A tryptophan set in a loop is the most distinctive residue of this site on the target, a DUF6795 domain-containing protein from Rhodobacterales. Nearby lie a short helix and a second loop, which present leucines, an arginine, a proline and a histidine.

Target sequence: MAAALVLGATGVFAATYVMASALQGVLVDGAGQPAADVPVTRRWTWAWNGRTGSDRTVTDAQGRFAFEEVSVSPGLTGRLPHAPGIGIEITAELPDGALTLLDLKKRNYDADGELDGKPFRIRCRTDLEPDARGFFWGTCTLDAG

Starting minibinder, 63 residues: SMKDIPALIEFMKKMVKEAKKAGKTPLDYFRAYLEQLQEENGLDAEDDKNLLMDIFKEFLASQ

Computed backbone of the complex, before any changes:
């Protein structure tokens, strides 16, 4: 009888898939000055089922922005066999239009899995045309601190 | 749409093959697979199961 009431004991199974990890960024212009008060939007697309989401923030006086981790319950469909894939795009809403800061594919459902567990810290430029830069397409590079 | 995802289509093809090996209809085999997965994970996933069953029926009709 008691065993039927201990449902929480099965909570050892992973309950969520991370769609997009927490990250910290700084946005600067061509003179190296902070780009303050710039809206920044992150969008993710779960390739397996087409589910999408977005979150938005605004850079502070030092050009800093951050996003919290987004995770979802995989449900029954997410537990079917498949290769993990999430498209992640971050854009800045500049006065002259939207600028893609970062575009990447996350190939796992792990926290911090975009960079194989490394801290997700980036430095992004408003003055560049997006292109392939090291680890990402866009205007951002990894920021060692 | 989910029904057009290549990875899901390949999985459904595998389910047809496995059903034949088990001597079961594809629908019965797939339903049992989903019910076992639901039970093993303690999920209340009837809406997901019904959706997947509908997708599988459409897949079978297209073969």
């Amino acid at each position: 009888m008691a065993a039927a009431l201990v449902l929480g004991a099965t909570g050892v199974f992973a309950a969520t898939y991370v769609m997009a990890s927490a990250l910290q960024g700084v946005l600067v212009d061509g003179a190296g000055q902070p780009a303050a008060d710039v809206p920044v939007t992150r969008r993710w697309t779960w390739a397996w089922n087409g589910r999408t989401g977005s979150d938005r923030t605004v850079t502070d006086a030092q050009g800093r922005f951050a996003f919290e981790e987004v995770s979802v319950s995989p449900g029954l469909t997410g537990r079917l066999p498949h290769a993990p894939g999430i498209g992640i795009e971050i854009t800045a809403e500049l006065p002259d239009g939207a600028l893609t800061l970062l575009d990447l594919k996350k190939r796992n459902y792990d926290a911090d899995g975009e960079l194989d567990g490394k801290p997700f810290r980036i430095r992004c430029r408003t003055d560049l045309e997006p292109d392939a830069r090291g680890f990402f397409w866009g205007t951002c590079t990894l920021d060692a601190g | 749409s989910m029904k057009d995802i290549p990875a899901l289509i390949e999985f459904m093809k595998k389910m047809v093959k496995e059903a034949k090996k088990a001597g079961k209809t594809p629908l019965d085999y797939f339903r049992a697979y989903l019910e076992q997965l639901q039970e093993e994970n303690g999920l209340d996933a009837e809406d997901d199961k019904n959706l997947l069953m509908d997708i599988f029926k459409e897949f079978l009709a297209s073969q």

Nothing here was measured: the structures were predicted, and every binding outcome was inferred from them.

At the start, binder Ile5 and Leu8 lay against target Trp48, while the binder's second and third helices gathered around target Leu76. Each step edited the reference, meaning the best design so far, and was compared with it.

## Step 1: D48L

Binder Asp48, in the third helix, touched target Leu76 and Thr77 and hydrogen-bonded to the Leu76 backbone. With D48L, predicted affinity was far lower, and the start remained the reference. The variant could not be placed reliably, so it is only an inference that this spot beside the target backbone prefers a polar side chain.

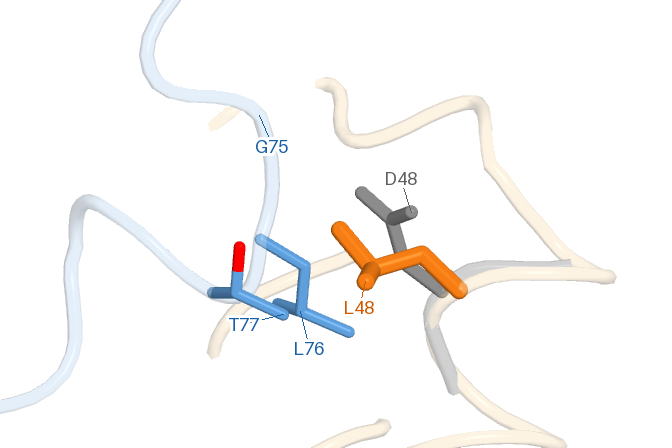
D48L laid onto the earlier pose, with the old side chain gray, the new one orange, and target Gly75, Leu76 and Thr77 blue. These views use one predicted model apiece and draw its polar contacts as dashes; only those that persist from model to model count as bonds in the text.

## Step 2: L8F

L8F enlarged a leucine in the binder's first helix that rested on target Trp48. Predicted affinity was far higher, and this became the reference. Phe8 reached both Trp48 and target Leu80, suggesting that the ring bridged two hydrophobic patches. Binder Met2 also picked up Trp48, and binder Ile5 and Ala7 met target His82. The gain came even though binder Leu34 left target Leu76 and binder Asp48 lost its hydrogen bond.

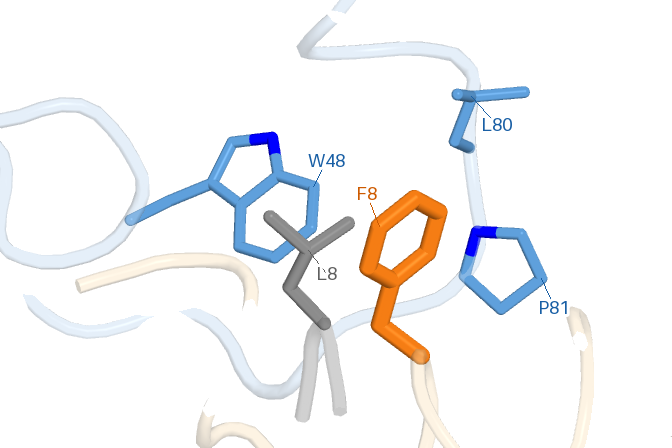
L8F with target Trp48, Leu80 and Pro81.

## Step 3: I5L and A45V

Two binder loop residues changed: I5L, where isoleucine touched target Trp48 and His82, and A45V, where alanine touched target Leu76. The pair gave much lower predicted affinity and was dropped. Leu5 kept only Trp48, Val45 stayed on Leu76, and the pose shifted, with binder Ala7 also losing His82. Either change in shape could have been responsible.

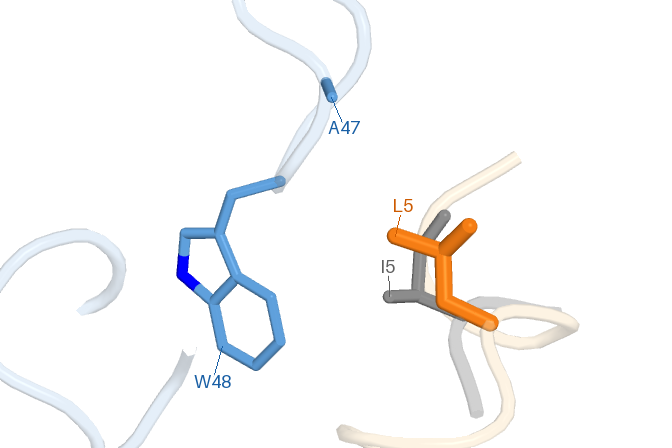
I5L with target Ala47 and Trp48, the old binder laid onto the new pose.

## Step 4: F8Y and L37H

F8Y added a hydroxyl to the ring contacting target Trp48 and Leu80, and L37H replaced a second-helix leucine lying on target Leu76 and Arg79. Predicted affinity came out far lower, so neither was kept. No dependable pose emerged. Both edits made hydrophobic contacts more polar, a plausible cost that this step could not divide between them.

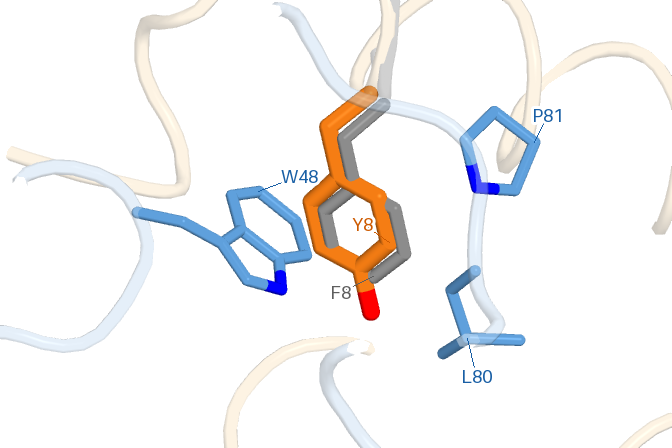
F8Y laid onto the earlier pose, with target Trp48, Leu80 and Pro81.

## Step 5: A7V and Q38M

A7V altered a first-helix alanine against target Pro81 and His82, and Q38M a second-helix glutamine that only grazed target Leu76. Together they gave higher predicted affinity, and both were carried forward. Val7 held the same partners and Met38 settled onto Leu76, although binder Ile5 lost His82. Extra nonpolar surface probably helped, but neither edit can be credited alone.

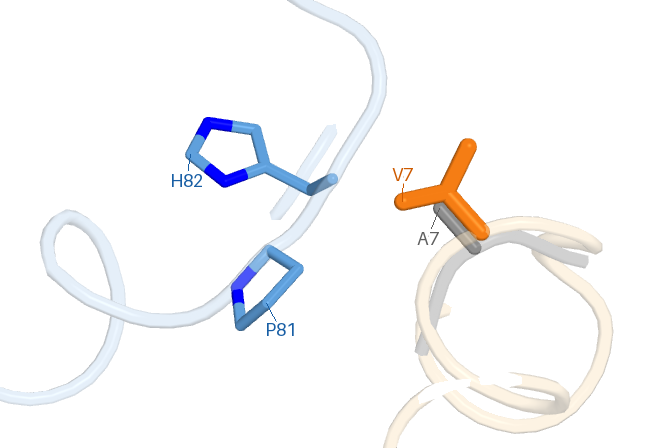
A7V with target Pro81 and His82.

## Step 6: M2F

Met2, in the binder's N-terminal loop, lay across target Trp48, Asn49 and Thr77. M2F left predicted affinity much lower, and methionine stayed. Phe2 touched the same residues, so the contacts do not explain the drop; perhaps a flexible chain fits here better than a rigid ring.

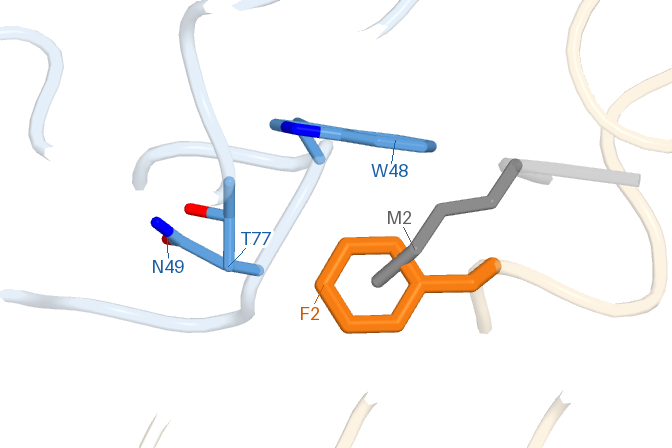
M2F with target Trp48, Asn49 and Thr77.

## Step 7: Y33F

Y33F removed the hydroxyl from a second-helix tyrosine that just brushed target Leu80. Predicted affinity was about the same, and the reference stood. Phe33 was equally peripheral, suggesting that the hydroxyl mattered little.

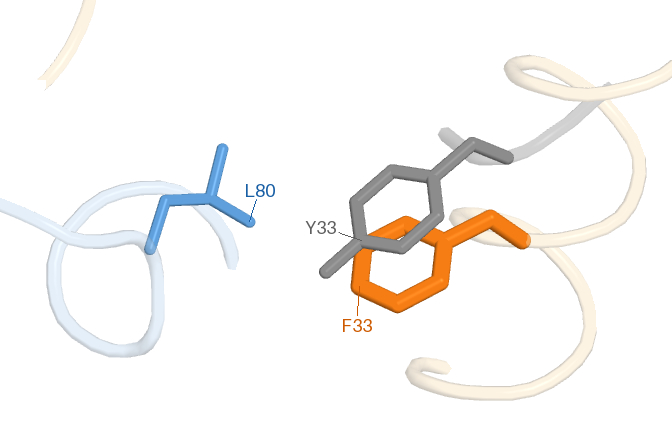
Y33F with target Leu80.

## Step 8: F8Y

F8Y now came alone, again on the ring spanning target Trp48 and Leu80. The result was lower predicted affinity, and Phe8 was retained. Tyr8 kept both contacts, so the penalty may reflect partial burial of its hydroxyl. The drop was smaller than in step 4, hinting that L37H had also hurt, though the reference had since changed.

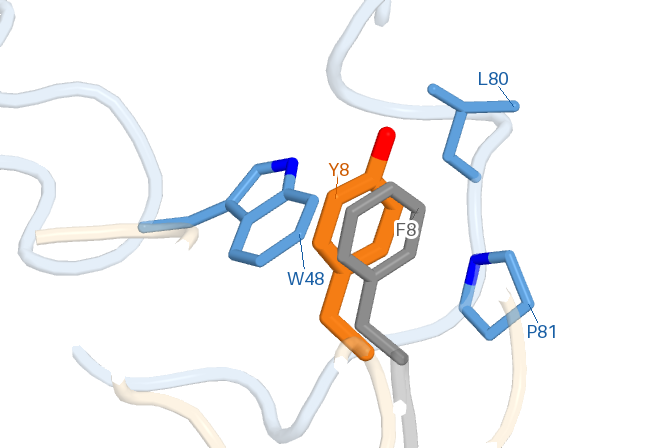
F8Y with target Trp48, Leu80 and Pro81.

## Step 9: D4N

Binder Asp4, in the N-terminal loop, had no lasting contact with the target. Neutralizing it with D4N left predicted affinity essentially unchanged, and the edit was not kept. Asn4 found no steady partner either, so this charge seemed unimportant.

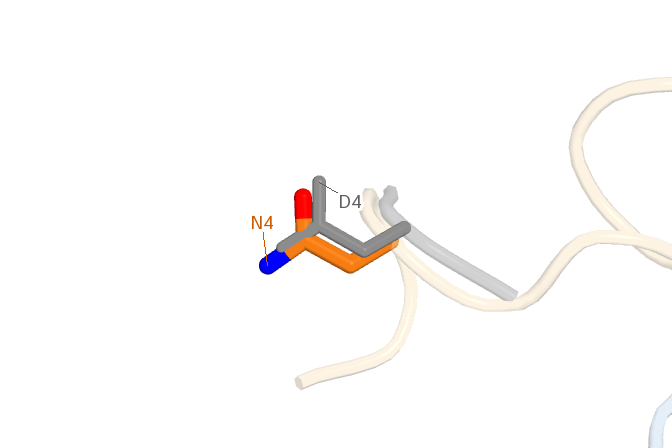
D4N, with no target residue near enough to draw.

## Step 10: I5D

I5D put a carboxylate in place of the loop isoleucine, which by now touched only target Trp48. Predicted affinity was higher, making this the reference. Asp5 lay against target Trp48 and His82 and hydrogen-bonded to the backbone of target Ala83. Binder Met2 gained a backbone-to-backbone hydrogen bond with Trp48 and binder Val7 reached Ala83, while binder Phe11 lost target Leu80. A short hydrogen-bond acceptor probably anchored the loop in a way that neither isoleucine nor leucine could.

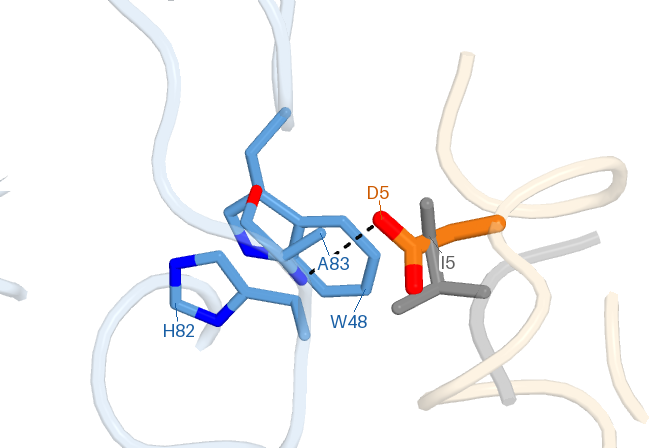
I5D with target Trp48, His82 and Ala83.

## Step 11: D5E and L34R

D5E lengthened the aspartate that met target Trp48, His82 and Ala83, while L34R replaced a second-helix leucine on target Leu80. This combination had lower predicted affinity and was set aside. Glu5 preserved the hydrogen bond and packing, but binder Val7 lost Ala83, and Arg34 touched target Leu76 instead of Leu80. Either loss, or the new positive charge, might account for the result.

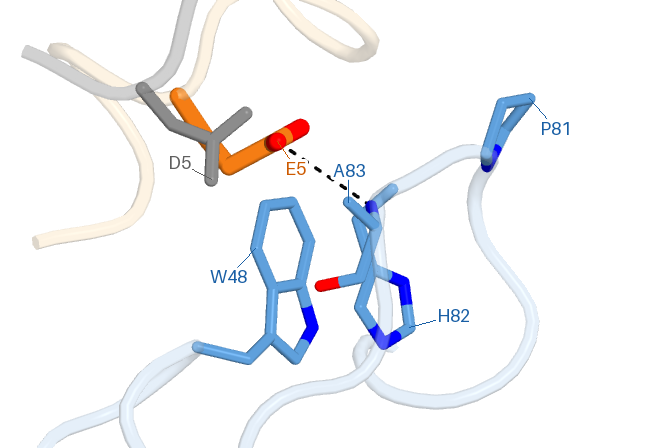
D5E with target Trp48, Pro81, His82 and Ala83.

## Step 12: A45E

A45E placed an acid where the binder's loop alanine touched target Leu76. Predicted affinity hardly moved, and Ala45 remained. Glu45 lay against target Gly75 and hydrogen-bonded to the Leu76 backbone, while binder Asp48 lost its Leu76 contact. Gain and loss may have cancelled.

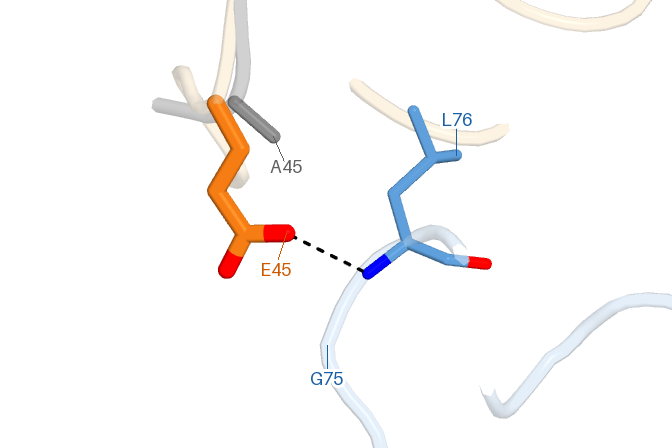
A45E with target Gly75 and Leu76.

## Step 13: A45D

A45D swapped the same alanine, on target Leu76, for the shorter acid. Predicted affinity again held level, leaving the reference in place. Asp45 scarcely reached Leu76, which suggests that the alanine's contact contributed little.

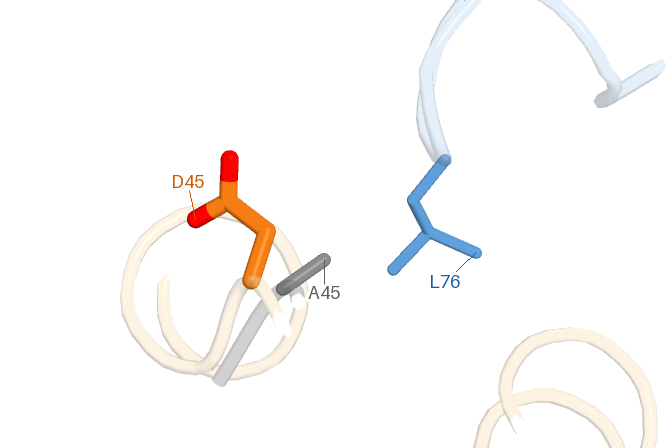
A45D with target Leu76.

## Step 14: L34I

L34I moved the branch point of the binder leucine resting on target Leu80. There was no clear change in predicted affinity, and leucine stayed. Ile34 kept Leu80 and added target Leu76, so a similarly sized aliphatic residue apparently served equally well.

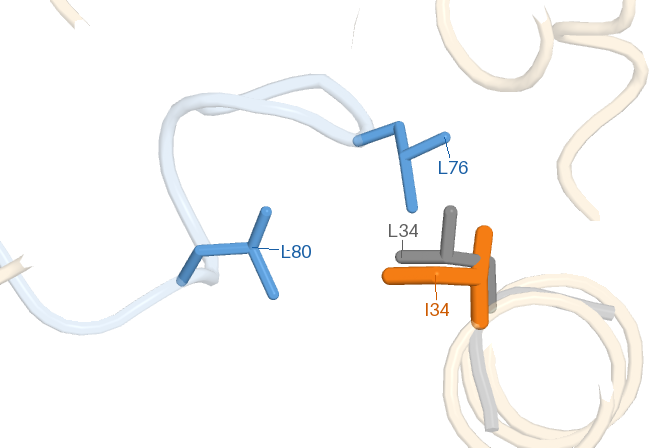
L34I with target Leu76 and Leu80.

## Step 15: L34Y

L34Y exchanged that leucine, on target Leu80, for a bulky phenol. Predicted affinity was lower, and the edit was discarded. Tyr34 touched target Leu76 instead, while binder Tyr33 took up contact with Leu80. Arginine had also left Leu80 whereas isoleucine had not, so holding it from position 34 may matter.

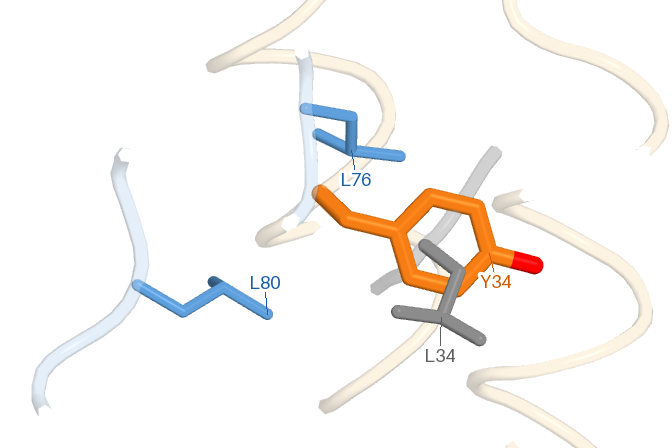
L34Y with target Leu76 and Leu80.

## Step 16: L52E

Binder Leu52, in the third helix, touched target Leu76, Thr77 and Leu80. After L52E, predicted affinity was roughly equal to that of the reference, which was kept. Glu52 lost Leu76 but retained the others, possibly packing through its methylenes while the carboxylate stayed solvated.

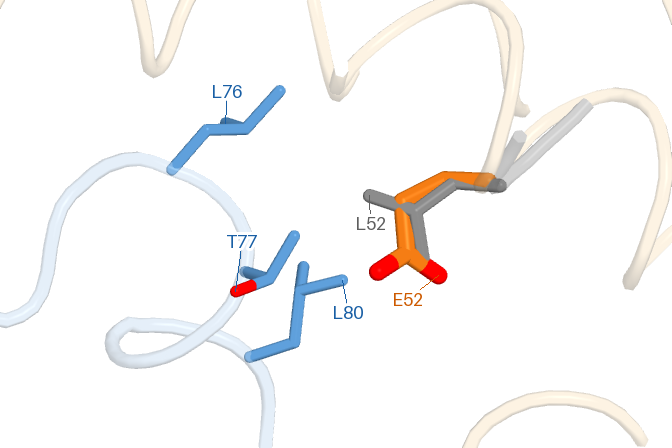
L52E with target Leu76, Thr77 and Leu80.

## What the target favors

The best design was the reference from step 10, carrying I5D, A7V, L8F and Q38M. Its interface was confidently modelled, and its predicted affinity was far higher than that of the start.

Final sequence: SMKDDPVFIEFMKKMVKEAKKAGKTPLDYFRAYLEQLMEENGLDAEDDKNLLMDIFKEFLASQ

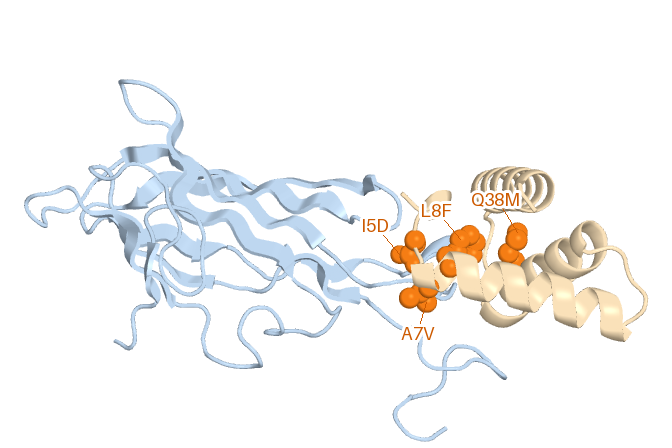
The final complex, target pale blue and binder pale orange, with side chains that differ from the start as orange spheres.

Around target Trp48, the predictions favor a binder with methionine at position 2, an aspartate at 5 that bonds to the target's Ala83 backbone, and a phenylalanine at 8 that extends to target Leu80. Valine at 7, against target Pro81 to Ala83, and methionine at 38, against target Leu76, are favored as a pair, and position 34 suits leucine or isoleucine on Leu80. Binder Leu37, Leu43 and Asp48 also surround Leu76, and binder Asn41 hydrogen-bonds to target Arg79, though positions 41 and 43 were never varied.

The predictions disfavor phenylalanine at binder position 2, tyrosine at 8 or 34, and leucine at 48. I5L with A45V, F8Y with L37H, and D5E with L34R are disfavored as combinations. Binder positions 4, 33, 45 and 52 tolerated the single edits tried without a predicted gain, even when a new hydrogen bond formed.